Substitutions in a nanobody directed at a DUF1805 domain-containing protein

The nanobody covers a patch of the DUF1805 domain-containing protein made up of a helix bearing glutamates and a tyrosine, neighboring strands, and a loop leading into another helix. All structures and binding outcomes described here are computed, and none has been measured.

Target sequence: MQHLTIPLEKRMADGYSIPVGGVHLIFVTAGDGLIGCGAFDIAALEKFGVPAAKMQAMTGPAITSIEEILYAEVKEANTHAVGKGIVKGMIGKEALELL

Starting nanobody sequence: QVQLVESGGGVVQPGRSLRLSCAASGFTSGNYEMGWYRQAPGKQRELVASIFNFLGGTNYADSVKGRFTISRDNSKNTMYLQMNSLKPEDTAVYYCAKQIYRRRDRRPYWGQGTQVTVSS

The two are predicted to dock like this:
């Protein structure tokens, strides 16, 4: 498991990369929520009141590093994340500032 | 407007080193990635190394890991590629690039390229 503390403008965020099988689950938590790679079920997180966004891989089929997800685009945001101002196409670092 | 100017290319023997420089002008706010790409005759342009502007994370092609090092000097707005243990297969035109990551602006900027030739 890899962890990075990420100094944003408004807060500190926490990035994680967890090996699972031949892939990595990659996500960053900030405020009340998170942004995550394509494996995250943001609809399930919505049911628990967690603002969440799923990020589009920049190259290839998967996001491969914690810093990469900060540069990726929001592919989809659940209702709570939308309520925070997060929209499709938003850059991950900017979305984290809104959570 | 971003302008990129490469320097440091040349002809060297195998096993030697070169250091490429990319002087950037123009201001870029937000997220960007700077990198070196190379193109050998008859081949597609490929990523060699890149560095993110926020946390400084780096990426390397497998063929150059352990031999090449990307770095930057923010005070000079300059990116470097230190190329050690050069091999004939490293022969290519090397391009500096800056990739912008904005919601509505993903414009890549390219330098003119600098030739690196490794031959015995």
């Amino acid at each position: 498991m890899q962890h990075l503390t990420i100094p944003l403008e408004k807060r500190m965020a926490d990035g994680y990369s967890i090996p699972v099988g031949g892939v990595h689950l990659i996500f960053v938590t900030a405020g009340d929520g998170l942004i995550g790679c394509g494996a995250f079920d943001i609809a399930a997180l919505e049911k628990f009141g967690v603002p969440a966004a799923k990020m589009q891989a920049m190259t290839g089929p998967a996001i491969t590093s914690i810093e990469e997800i900060l540069y990726a685009e929001v592919k989809e945001a659940n209702t709570h994340a939308v309520g925070k101002g997060i929209v499709k196409g938003m850059i991950g670092k900017e979305a984290l500032e809104l959570l | 407007q971003v302008q990129l100017v490469e320097s440091g290319g040349g002809v060297v023997q195998p096993g030697r080193s070169l250091r490429l420089s990319c002087a950037a002008s123009g201001f870029t706010s937000g997220n960007y990635e700077m990198g070196w790409y190379r193109q050998a005759p008859g081949k597609q342009r490929e990523l060699v190394a890149s560095i993110f502007n926020f946390l400084g994370g780096t990426n390397y092609a497998d063929s150059v890991k352990g031999r090449f090092t990307i770095s930057r000097d923010n005070s000079k707005n300059t990116m470097y590629l230190q190329m050690n243990s050069l091999k004939p297969e490293d022969t290519a035109v090397y391009y500096c690039a800056k990739q912008i990551y904005r919601r509505r602006d993903r414009r890549p900027y390219w330098g003119q390229g600098t030739q690196v030739t490794v031959s015995s």

Numbering is sequential along each chain and follows no antibody scheme. At the start, the binder's CDR1 meets target L70 and Y71, CDR2 runs along the helix from target E67 to Y71, and CDR3 reaches target M58, E73 and the loop around G89. Each round alters the working design, meaning the best nanobody so far.

Round 1 combines Y32W and L55Y and is predicted to destabilize the complex greatly. Beforehand, binder Y32 only grazes target Y71, while binder L55 rests against target E67 and hydrogen bonds to it through the backbone. The variant cannot be placed reliably on the target, so its contacts are unknown, and neither substitution can be singled out.

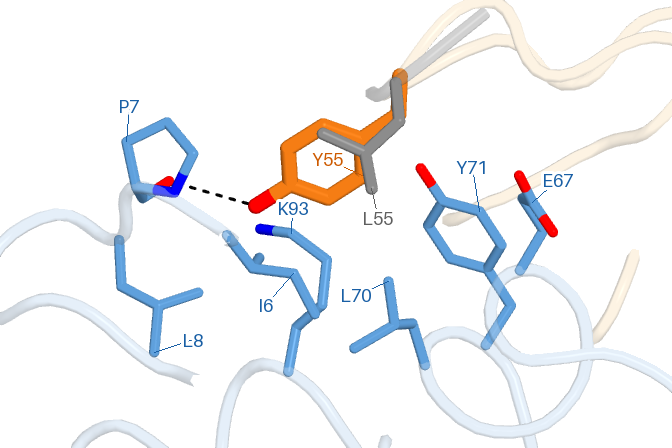
L55Y near target E67, L70 and Y71, with the old side chain gray, the new one orange and target residues blue. The close-ups each come from a single predicted structure, whose polar contacts are dashed; the description keeps to bonds found in a majority of the models.

Round 2 makes Y32G alone, giving a far poorer predicted binder with no dependable binding geometry. The marginal contact of binder Y32 with target Y71 does not explain so large a loss. The tyrosine may instead support the shape of CDR1, which flexible glycine would do poorly.

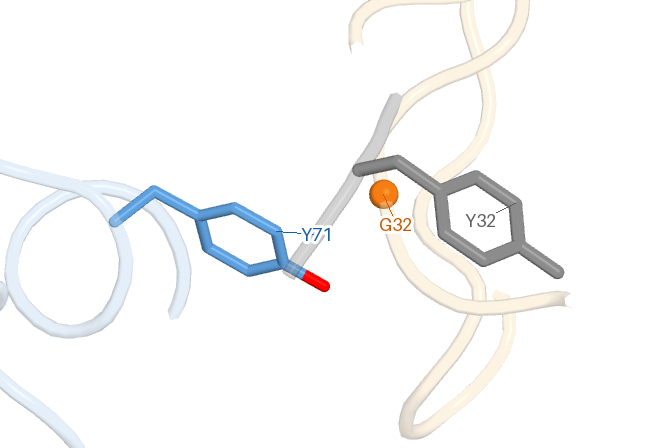
Y32G beside target Y71, with the variant laid onto the earlier design's pose.

In round 3, Y101F is predicted to be neutral, and the working design keeps tyrosine. Either ring in this CDR3 position lies against target M58 and Y71, suggesting that the hydroxyl adds little.

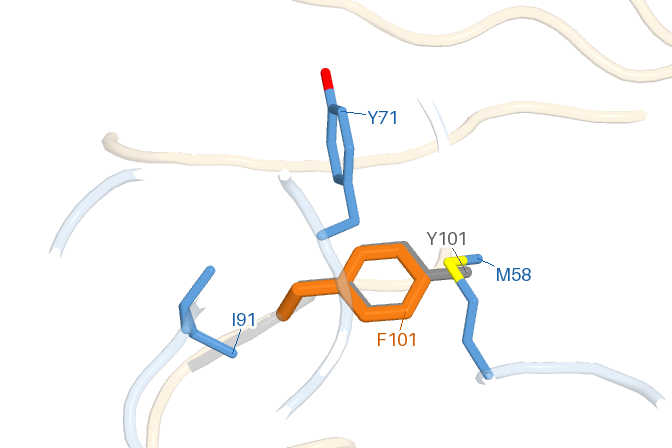
Y101F among target M58, Y71 and I91.

Round 4 pairs N53D with L55I in CDR2 and is computed to be highly unfavorable. Binder N53 originally hydrogen bonds to target Y71 through both backbone and side chain, and binder L55 contacts target E67. A negative charge near the acidic helix, or branching close to the loop backbone, could be responsible, but the variant's placement is too uncertain to tell.

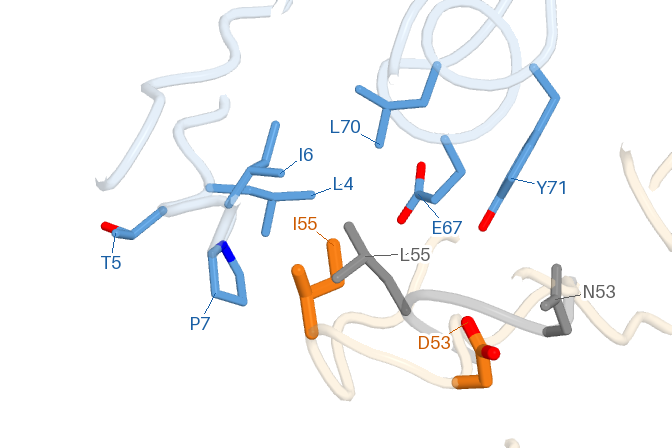
N53D and L55I near target I6, E67, L70 and Y71.

With Y32I and R106Y, the round 5 variant is expected to be a much weaker binder, and no trustworthy arrangement emerges. Tyrosine cannot reproduce the salt bridge between R106 in CDR3 and target E73. However, replacing binder Y32 is already costly in round 2, so the value of that bridge remains unresolved.

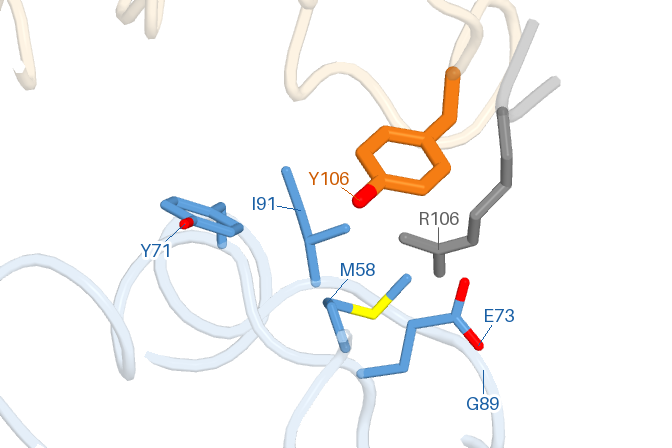
R106Y near target E73, G89 and I91.

Round 6 introduces N31L in CDR1, which is predicted to stabilize the complex greatly. The asparagine hydrogen bonds to the backbone of target L70 and touches target Y71. Leucine gives up that bond and sits against target Y71 and K93, while binder F54 gains contact with target P7. An aromatic ring and the hydrocarbon stretch of a lysine plausibly suit a nonpolar neighbor. N31L enters the working design.

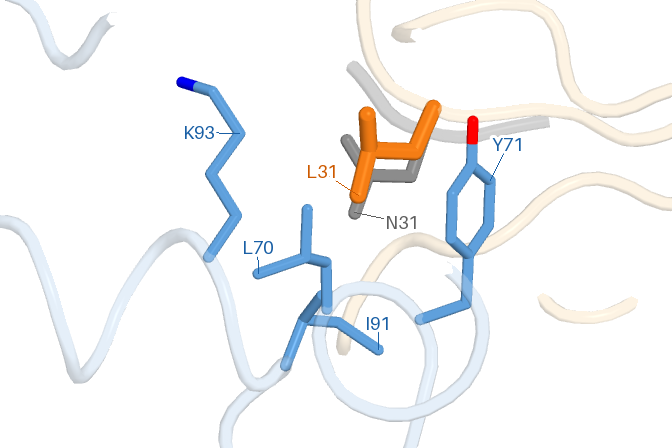
N31L among target L70, Y71, I91 and K93.

In round 7, L31M with L55H is predicted to be strongly deleterious. Both leucines make contacts in the working design, binder L31 with target Y71 and K93, and binder L55 with target E67. Methionine is more flexible and histidine more polar, but without a reliable structure for the variant the cause stays open.

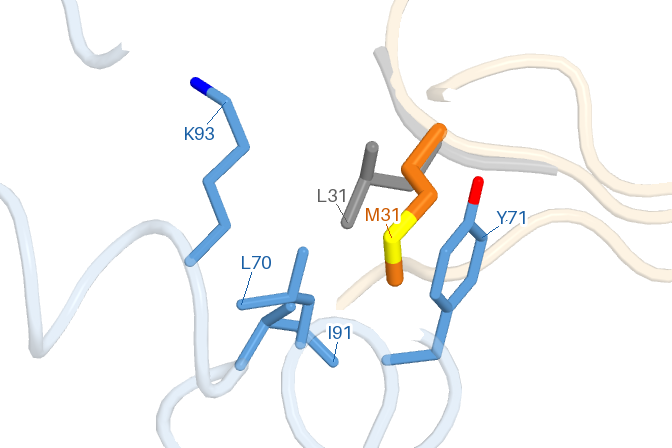
L31M near target Y71 and K93, with the variant laid onto the earlier design's pose.

Round 8 places F52R in CDR2 and yields a poorer predicted binder. Phenylalanine spans target E67, E68 and Y71, whereas arginine loses E68. Binder L55 also loses its backbone hydrogen bond to target E67, and binder Y101 leaves target M58, although binder R103 gains contact with target V87, G89 and M90. Despite the glutamates, this surface appears to suit a ring better than a positive charge.

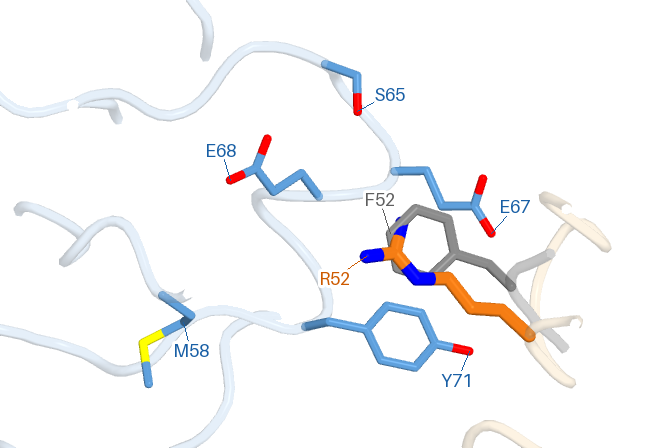
F52R beside target E67, E68 and Y71.

Round 9 joins L31V to G57T, a combination computed to be unfavorable. Valine still reaches target Y71 and K93. Threonine in CDR2 keeps the glycine's backbone hydrogen bond to target E67 and adds side-chain bonding and packing there. Elsewhere, binder R103 gains contact with target G89, but binder F54 no longer lies against target Y71. That loss may outweigh the gains, though it cannot be assigned to either substitution.

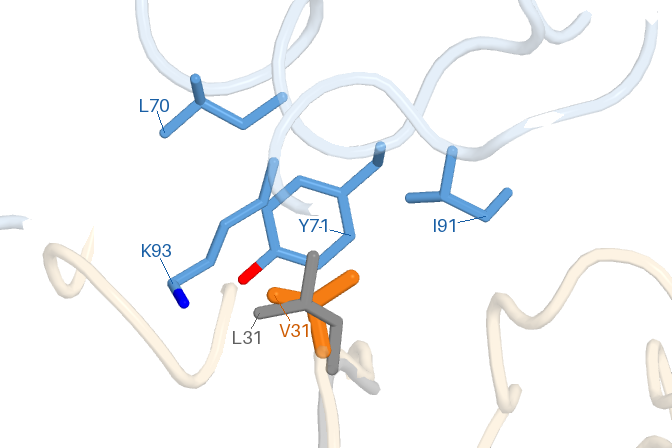
L31V among target L70, Y71, I91 and K93.

Round 10 makes F54Y and L55Y in CDR2, which together are predicted to destabilize the complex. The ring at binder position 54 trades packing against target P7 for I6 while staying on L70, Y71 and K93. Binder Y54 and Y55 hydrogen bond to the backbones of target P7 and T5, respectively, and Y55 reaches target L4 while retaining E67. The added contacts do not explain the result, although burying hydroxyls can cost more than their bonds return.

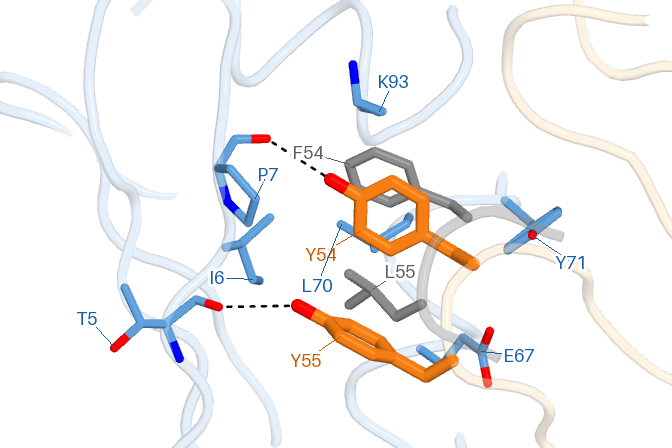
F54Y and L55Y near target T5, I6, P7, E67 and Y71.

In round 11, R103Y in CDR3 is predicted to be beneficial. In the working design, the arginine only skims the target loop from V87 to I91. Tyrosine settles against target V87, G89 and M90, and its backbone hydrogen bonds to target E94. A flat ring probably fits this largely nonpolar stretch better than a flexible, charged chain. R103Y is carried forward alongside N31L.

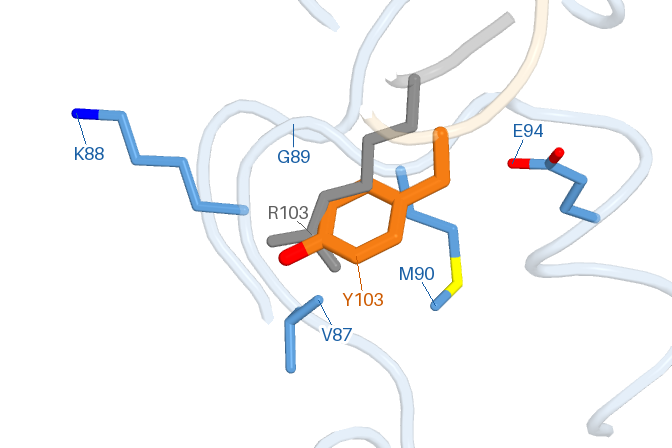
R103Y beside target V87, G89, M90 and E94.

The round 12 variant, G57H, is expected to be a weaker binder. Histidine preserves the backbone hydrogen bond to target E67 and adds packing against target S65 and E67, so lost contacts are not the explanation. Taken with round 9, this suggests that CDR2 benefits from glycine's small size or backbone freedom here.

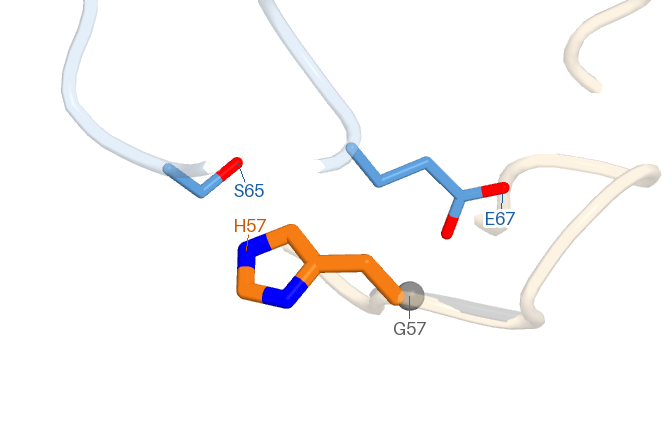
G57H beside target S65 and E67.

Round 13 combines E33I and P108T and is computed to be favorable. In CDR1, the glutamate hardly reaches target M58, whereas isoleucine rests against target Y71. Neither proline nor threonine at CDR3 position 108 makes a lasting target contact. Added nonpolar packing is a plausible cause, but a change in CDR3 flexibility could also contribute. Both substitutions join the working design.

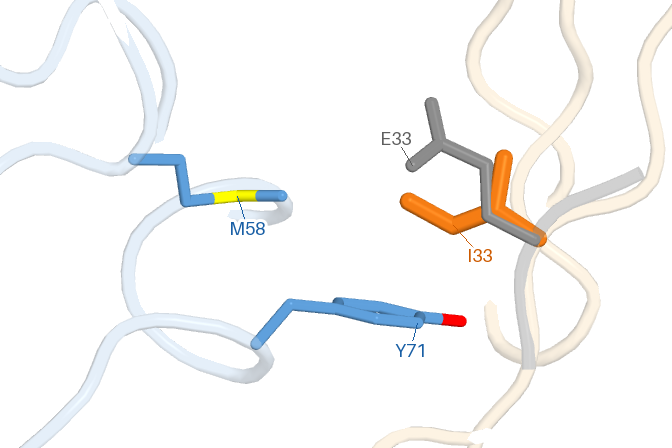
E33I near target M58 and Y71.

In round 14, N53L with F54E leaves predicted binding about the same and is not retained. Binder position 53 keeps its backbone hydrogen bond to target Y71 but loses the side-chain bond. Glutamate at binder position 54 gives up target I6, P7 and L70 and forms a salt bridge with target K93. Binder F52 also exchanges target E68 for M58, and binder L55 gains target L70. These gains and losses may cancel.

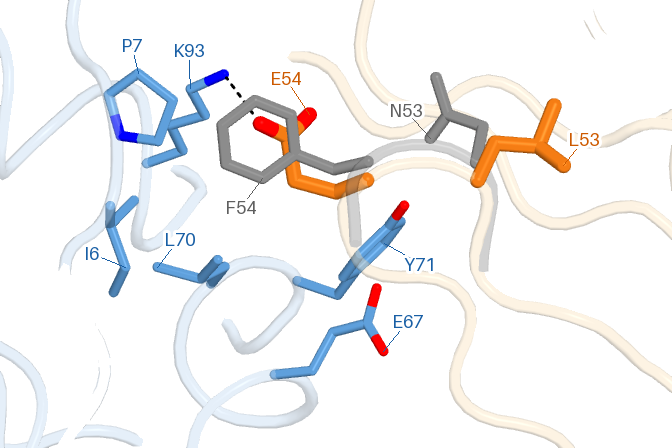
N53L and F54E near target I6, P7, L70, Y71 and K93.

Round 15 brings together L31Y and F52M and is predicted to be deleterious. Tyrosine adds target L70 to the leucine's contacts, methionine keeps target E67 and Y71 but misses E68, and binder F54 loses target K93. Removal of the ring at binder position 52 may contribute, as in round 8, but its effect is not isolated here.

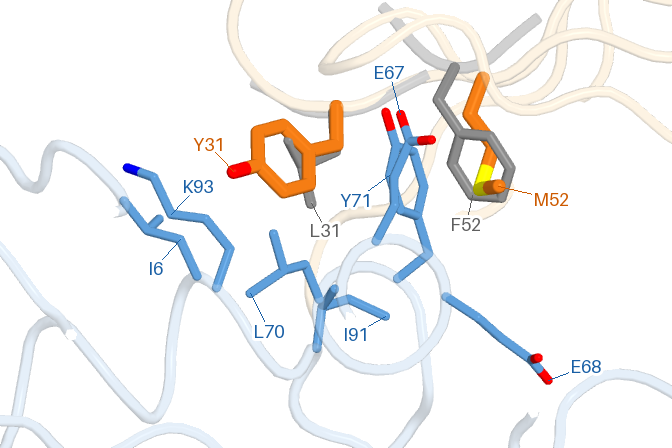
L31Y and F52M near target E67, E68, L70, Y71 and K93.

Round 16 makes F52Q, and the result is a poorer predicted binder. Like arginine and methionine, glutamine contacts target E67 and Y71 without reaching E68. Because round 14 loses that contact with no net penalty, the broad, rigid ring may matter more than contact with target E68 itself.

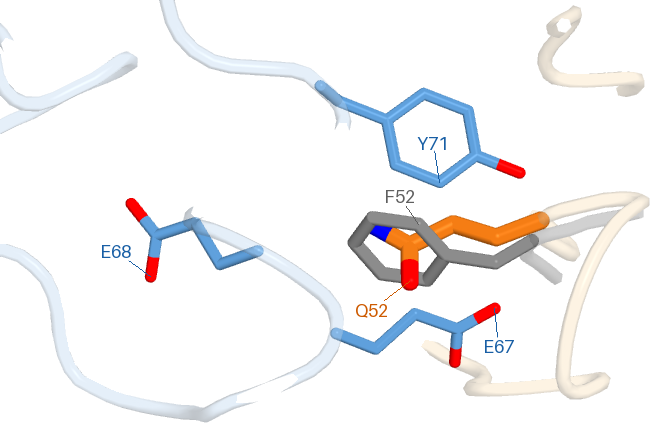
F52Q beside target E67, E68 and Y71.

The best design in the series carries N31L, E33I, R103Y and P108T. It is a far better predicted binder than the start, and its interface is modelled with confidence.

Final nanobody sequence: QVQLVESGGGVVQPGRSLRLSCAASGFTSGLYIMGWYRQAPGKQRELVASIFNFLGGTNYADSVKGRFTISRDNSKNTMYLQMNSLKPEDTAVYYCAKQIYRYRDRRTYWGQGTQVTVSS

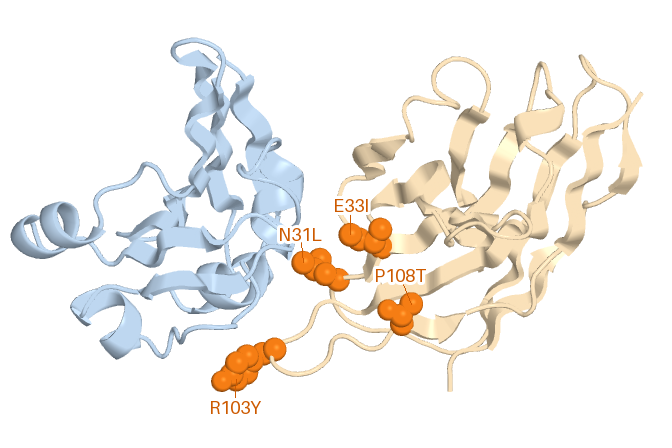
The whole final complex, with the target pale blue, the binder pale orange and side chains that differ from the start as orange spheres.

The predictions favor a binder that surrounds target Y71 with nonpolar side chains: leucine at position 31, phenylalanine at 52, and tyrosine or phenylalanine at 101. Isoleucine at 33 fits this pattern, although it is assessed only together with threonine at 108. The CDR2 backbone supplies hydrogen bonds, from positions 53 and 54 to target Y71 and from 55 through 57 to target E67. Binder positions 53 and 54 accept either asparagine with phenylalanine or leucine with glutamate. In CDR3, tyrosine is favored over arginine at 103, against the target loop around G89. Binder R106 retains its salt bridge to target E73, though its separate contribution is untested.

The predictions argue against replacing binder Y32 despite its slight contact, exchanging F52 for a flexible chain, or enlarging G57. Leucine is the cautious choice at binder position 55, where every replacement occurs in an unfavorable pair. Extra contacts alone are a poor guide on this surface, where the predictions favor well-fitted nonpolar packing with the CDR2 backbone hydrogen bonds preserved.